How does a binder grip a surface where greasy side chains sit among charges and exposed backbone? It has to cover the nonpolar patches without stranding the polar groups beside them. That is the challenge posed by this site on the head decoration protein of Cereibacter.

Target: MAPLIKPPSLGDLVKYELEPNFTRETVTLRAGTAYPLGAVLGLVATGPDAGRFAFAADEAETGETAAAAVLLEPVDATEGERRGTVLRRGPAILSRAELVFDPSLGDESQRAGRIAELTDLGLVVRETA

Starting nanobody: EVQLAESGGGLVEPGGSLRLSCAASGRGLDILNMGWGRQAPGKQRELVATISSKGKPDYVDSVKGRFTISRDNAKNTVYLQMNSLKPEDTAVYYCNALFLLSSTGYQFSWGQGTQVTVSS

This is the structural model for those sequences.
């Protein structure tokens, strides 16, 4: 019997969520990449993609530098913008290990800064054993 | 044991205002999120507003612009200022809080509730 391949799951990422009808939103993700479950997203503030979400990046002229949401499903937007379900606010607890950061956030202090921003939104990030 | 105690409910005319308070008490409290929900007769309890540990509020659409949530972390107290009250705001209002218990544990709790009645 072939081994069972376990994909990343929402239950691995979201350890507690009070009320999904309140904490979640459907948003549009900016074209050009595939976003995995757990992607830490920022809001594009300027330019033709204003109002879209993309990876929260270290420096972005279009403004998506602060963490504003966490993606709750994989979304492949490589060939066009796509809609996806995100956590936009708490109360919720997330597993640190399951968050996925933009490669431009290369050191722990940059990633810790985005986690602090998620905490500001009411999304508590914990190391789960 | 952690306790949540609401106060400030009552009877008010449409267009009136009330201010709810909720104090958290107990040993070793580390309170993260706080908020308010409400339950009208015959309905499920619904969230009304939440506030993060850093003071960022969020509201359901039906109360935006009329209700303001705030907190005083030194007193472990959350407030709900309710203005421009409507009969459909009539409900039992419950405060809530997310507590950090230990290095790995947490607890979410609701209070006992306070009645808000909006009628002429």
């Amino acid at each position: 019997m072939a081994p069972l391949i376990k994909p990343p799951s929402l239950g691995d990422l979201v350890k507690y969520e009070l009320e999904p009808n309140f904490t979640r939103e459907t948003v549009t993700l900016r074209a050009g990449t595939a976003y995995p479950l757990g992607a830490v997203l920022g809001l594009v503030a300027t330019g033709p993609d204003a109002g879209r979400f993309a990876f929260a990046a270290d420096e972005a002229e279009t403004g998506e530098t602060a963490a504003a949401a966490v993606l709750l499903e994989p979304v492949d937007a490589t060939e066009g913008e796509r809609r996806g379900t995100v956590l936009r606010r708490g109360p919720a607890i997330l597993s640190r290990a399951e968050l996925v950061f933009d490669p431009s956030l290369g050191d722990e202090s940059q990633r810790a800064g985005r986690i602090a921003e998620l905490t500001d939104l009411g999304l508590v990030v914990r190391e789960t054993a | 044991e952690v306790q949540l105690a609401e106060s400030g409910g009552g009877l008010v005319e449409p267009g009136g205002s009330l201010r709810l308070s909720c104090a958290a008490s107990g040993r070793g409290l580390d309170i993260l999120n706080m908020g308010w929900g409400r339950q009208a007769p015959g309905k499920q309890r619904e969230l009304v507003a939440t506030i993060s540990s850093k003071g960022k509020p969020d509201y359901v659409d039906s109360v935006k612009g009329r209700f303001t949530i705030s907190r005083d972390n030194a007193k472990n107290t959350v407030y709900l200022q309710m203005n421009s009250l409507k009969p459909e705001d009539t409900a039992v209002y419950y405060c809530n809080a997310l507590f950090l218990l230990s290095s790995t544990g947490y607890q979410f709790s609701w209070g006992q509730g306070t009645q808000v009645t909006v009628s002429s």

Numbering is sequential along each chain, with no antibody scheme. Nothing here is measured: every structure and outcome is a prediction. Each trial modifies the parent, the best design so far, and all replacements are in the binder.

Problem: Does predicted binding get better or worse with N33L/K54N/K56Y/Y59I?

Solution: Far worse. In the parent, N33 hydrogen-bonds to the backbone of target G122, while K54 and K56 meet target D120. The variant cannot be placed reliably on the target, and no single replacement can be blamed.

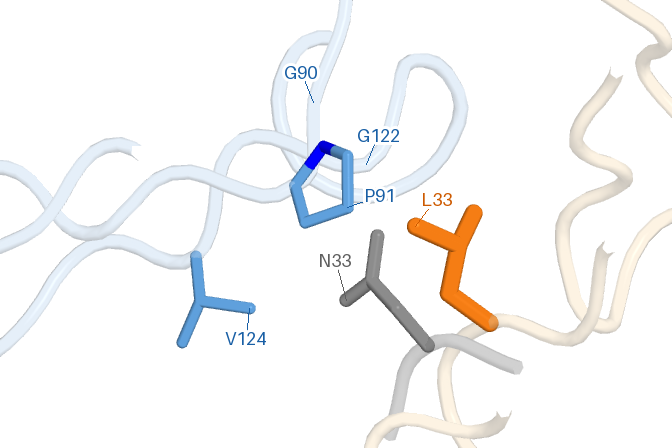
N33L near target P91 and G122, with the old side chain gray, the new one orange and target residues blue. Here and below, any dashes link polar atoms that lie close in one sampled model; the text follows the consensus of the predictions, so the two can differ.

Problem: If N33A is the only difference, does modelled binding stay the same?

Solution: No, it decreases. Alanine at this CDR1 position still touches target P91 but loses the hydrogen bond to G122. Either that bond or the lost bulk could matter.

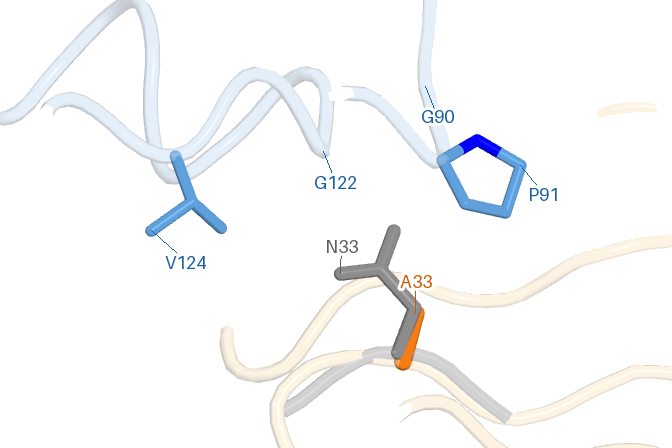
N33A beside target P91 and G122.

Problem: Does N33A/L98T/G105L/Y106N improve predicted affinity?

Solution: No, it is far poorer. The parent's L98 and Y106 cover target Y16 and I93, a patch that smaller, polar residues may suit badly. Without a dependable model of this complex, the cause stays uncertain.

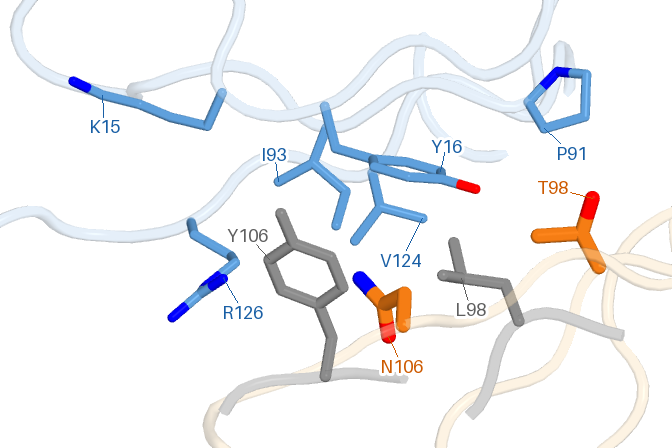
Y106N and L98T near target Y16 and I93.

Problem: Is Y106F expected to bind better or worse?

Solution: Most likely neither, and the parent stays. Removing the hydroxyl costs a hydrogen bond to the backbone of target K15, but the ring still lies against target Y16 and I93. The ring appears to be the useful part.

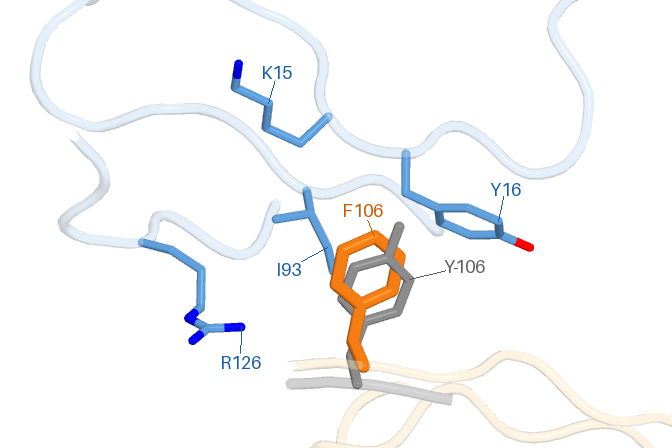
Y106F with target K15, Y16 and I93.

Problem: Would G105Y alone leave predicted binding unchanged?

Solution: No, it would weaken. This CDR3 glycine only grazes target R126, and tyrosine finds no lasting partner. The contacts explain little, though the loop may need glycine's flexibility.

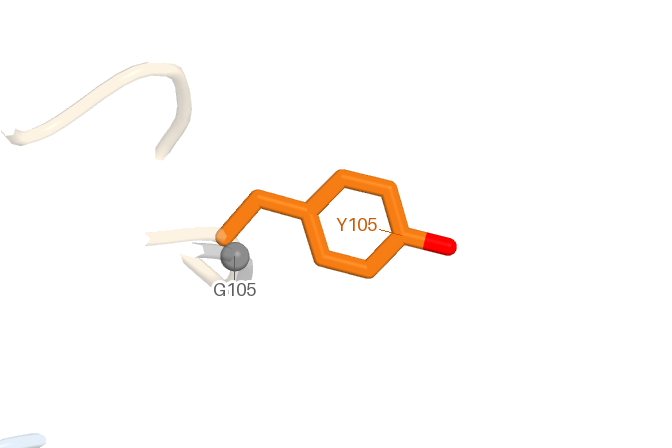
G105Y, with no target residue near enough to draw.

Problem: Does L32Y give better computed affinity than the parent has?

Solution: Yes, and it becomes the parent. Leucine rests on target V124, whereas tyrosine also reaches T119, so the broader ring plausibly covers more surface. Elsewhere, binder L100 meets target V124 and binder S102 bonds to target R126, although binder Y106 loses its hydrogen bond.

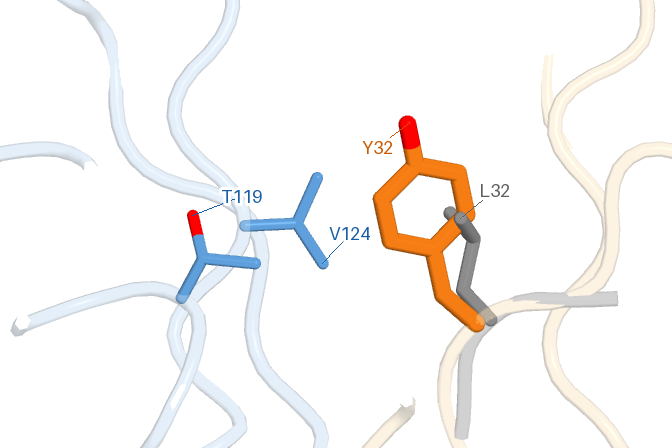
L32Y beside target T119 and V124.

Problem: Which way does N33T/S52Q/D58E/S103Y move predicted binding?

Solution: Sharply down. All the replaced residues make polar contacts in the parent, including a salt bridge from D58 to target R89. No trustworthy pose emerges to show which survive.

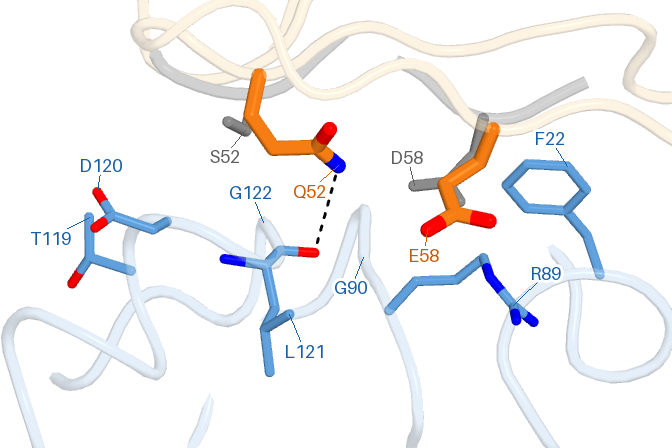
S52Q and D58E near target F22, R89 and D120.

Problem: With only S52Q, does modelled binding hold steady?

Solution: No, it falls steeply. Serine hydrogen-bonds to the backbone of target D120, while glutamine lies against target G122 instead. Binder N33, K54 and K56 also lose contacts, suggesting that the longer side chain unsettles its neighbours.

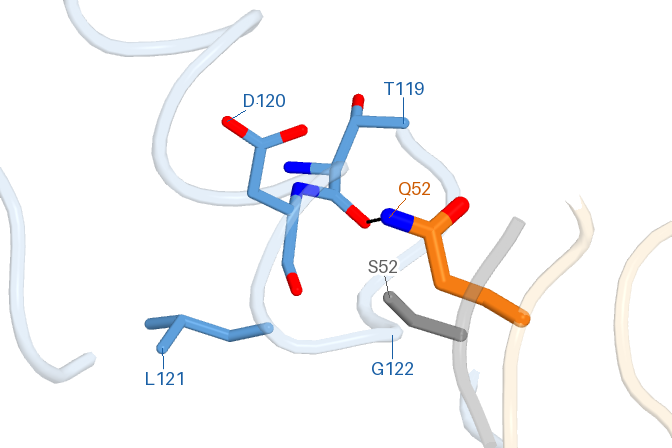
S52Q with target D120, L121 and G122.

Problem: Does T104G raise predicted affinity?

Solution: No, it lowers it. Threonine hardly meets the target, yet with glycine here, binder S102 and S103 lose their backbone hydrogen bonds to target R126. A floppier CDR3 is a plausible cause.

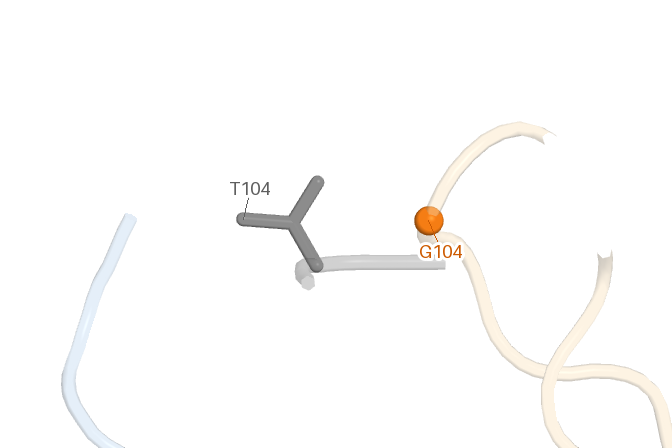
T104G, with the old binder overlaid on the new pose and no target residue close enough to draw.

Problem: Is binding expected to be better or worse with F108N?

Solution: Much worse. Phenylalanine covers target Y16 and L18, and asparagine trades that packing for a hydrogen bond to Y16. Binder L47 gains contacts while binder Y32 and N33 lose some, which suggests that the nanobody shifts at CDR1's expense.

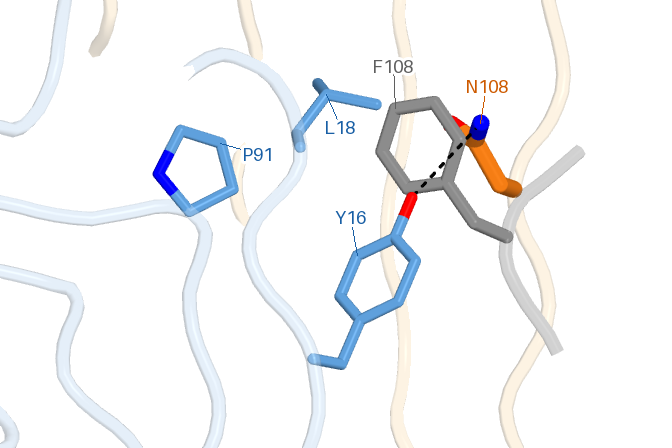
F108N near target Y16, L18 and P91.

Problem: Would predicted binding stay the same with Y32H/S52T/K56R/F108N?

Solution: No, it would increase, making this the new parent. Binder T52 keeps the bond to the backbone of target D120 and adds packing against D120 and L121, plausibly through its extra methyl group. Binder H32 still covers target T119 and V124, and binder R56 touches target L121. Binder N108 rests on target Y16, while framework L47 and W110 pick up target E19 and L18, respectively.

F108N, so damaging alone, is thus carried forward in different company. No single replacement can take the credit.

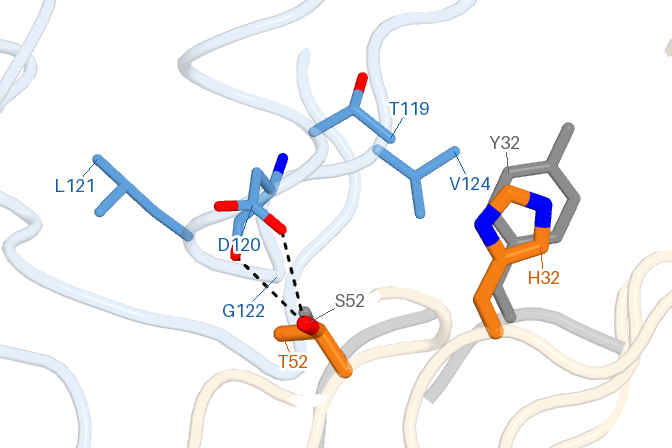
S52T and Y32H with target T119, D120, L121 and V124.

Problem: Does T104D improve computed affinity?

Solution: No, it is about equal, so T104 stays. Threonine lies against target T128, whereas aspartate forms a salt bridge and a backbone hydrogen bond with target R126. Binder S102 loses its own bond to that arginine, perhaps cancelling the gain.

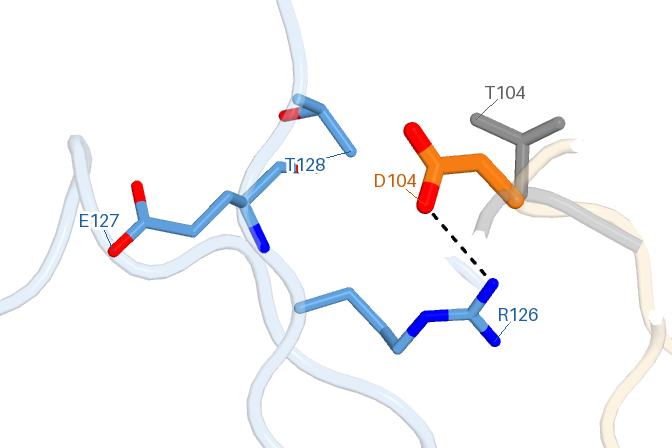
T104D beside target R126 and T128.

Problem: Does T52Y/D58K/Y59V/L98F help or hurt predicted binding?

Solution: It hurts badly. D58K turns a salt bridge with target R89 into a meeting of positive charges, and binder Y52 bonds to the backbone of target G90 instead of D120. Both are plausible costs, but neither is isolated.

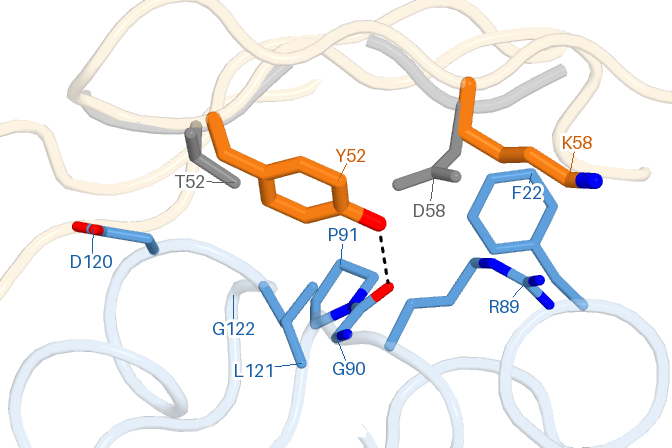
T52Y and D58K near target R89, G90 and D120.

Problem: If D30I is the sole change, is modelled binding preserved?

Solution: No, it declines. Neither side chain has a stable hold on the target, but binder L100, S102 and S103 lose contacts. The effect seems indirect, and its route is unclear.

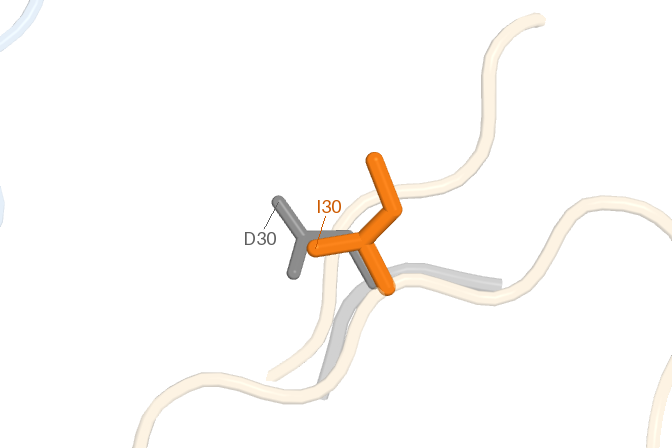
D30I, with no target residue within drawing range.

Problem: Does N33V bring higher predicted affinity?

Solution: No, about the same, and N33 is kept. Valine fits against target P91 and G122 without the hydrogen bond. Since alanine does worse in an earlier parent, filling this space may matter more than the bond.

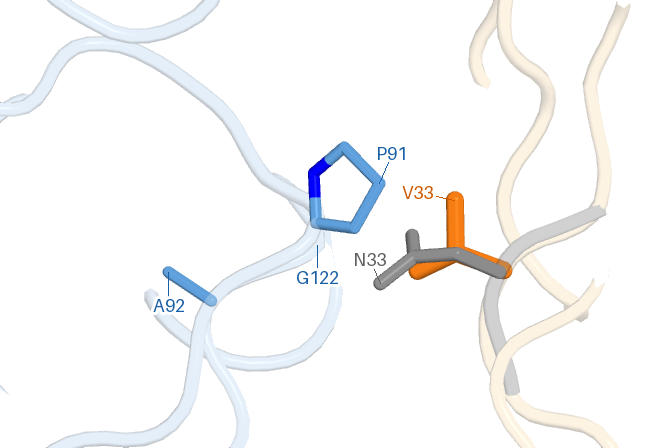
N33V beside target P91 and G122.

Problem: Is R56N/G105Q/Y106W/N108Y expected to bind better or worse?

Solution: Far worse. Binder W106 still covers target Y16 and I93, and binder Y108 reaches target Y16, L18 and P91, so the contacts offer no clear explanation. Losing binder G105 may contribute, as G105Y suggests.

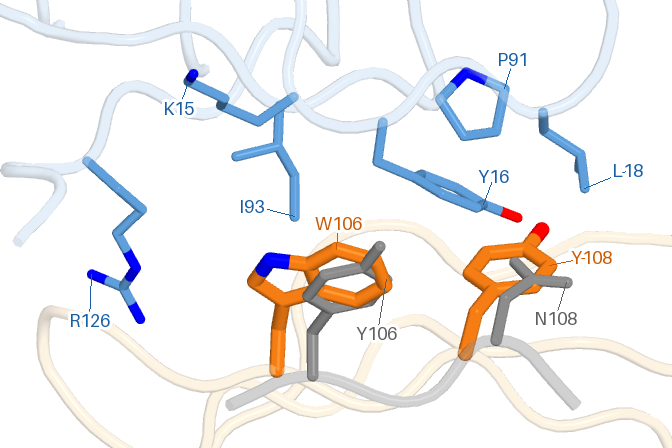
Y106W and N108Y with target Y16, L18, P91 and I93.

Problem: Would N33L/R56H/L98I/L100Y leave computed binding as it is?

Solution: No, it would drop greatly. Binder L100 touches target V124, but tyrosine there finds no steady partner. Binder S102 and S103 release target R126, and binder Y106 leaves target Y16. CDR3 appears displaced, though the responsible replacement is unknown.

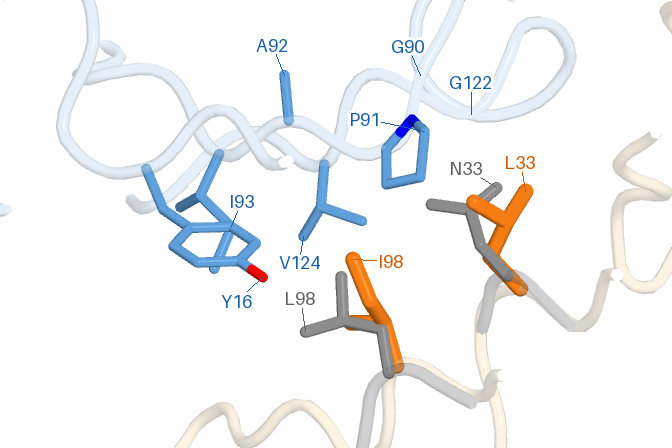
N33L and L98I near target Y16, P91 and G122.

The best design overall is the parent produced by Y32H/S52T/K56R/F108N. It differs from the start by L32H/S52T/K56R/F108N and is predicted to bind far better, with a confidently modelled interface.

Final nanobody: EVQLAESGGGLVEPGGSLRLSCAASGRGLDIHNMGWGRQAPGKQRELVATITSKGRPDYVDSVKGRFTISRDNAKNTVYLQMNSLKPEDTAVYYCNALFLLSSTGYQNSWGQGTQVTVSS

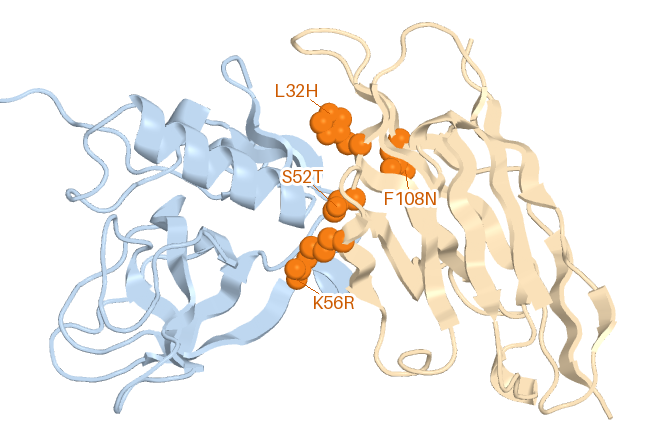
The final complex, with the target pale blue, the binder pale orange and side chains that differ from the start as orange spheres.

For this target, the predictions favor a ring at binder position 32, spanning target T119 and V124, and a compact residue such as asparagine or valine at 33, against target P91 and G122. In CDR2, they favor a small hydroxyl side chain at 52 for the backbone of target D120, and aspartate at 58 opposite target R89. An aromatic residue at binder 106 covers target Y16 and I93, while framework L47, V60 and W110 cover the patch around target L18 and F22. Binder position 108 depends on context, with asparagine succeeding only alongside other replacements.

The predictions also favor a CDR3 that holds the backbone of S102 and S103 against target R126. They argue against long or bulky side chains at binder 52, alanine at 33 and, more tentatively, a positive charge at 58. Finally, little contact does not make a position free to change: D30I, T104G and G105Y each weaken predicted binding.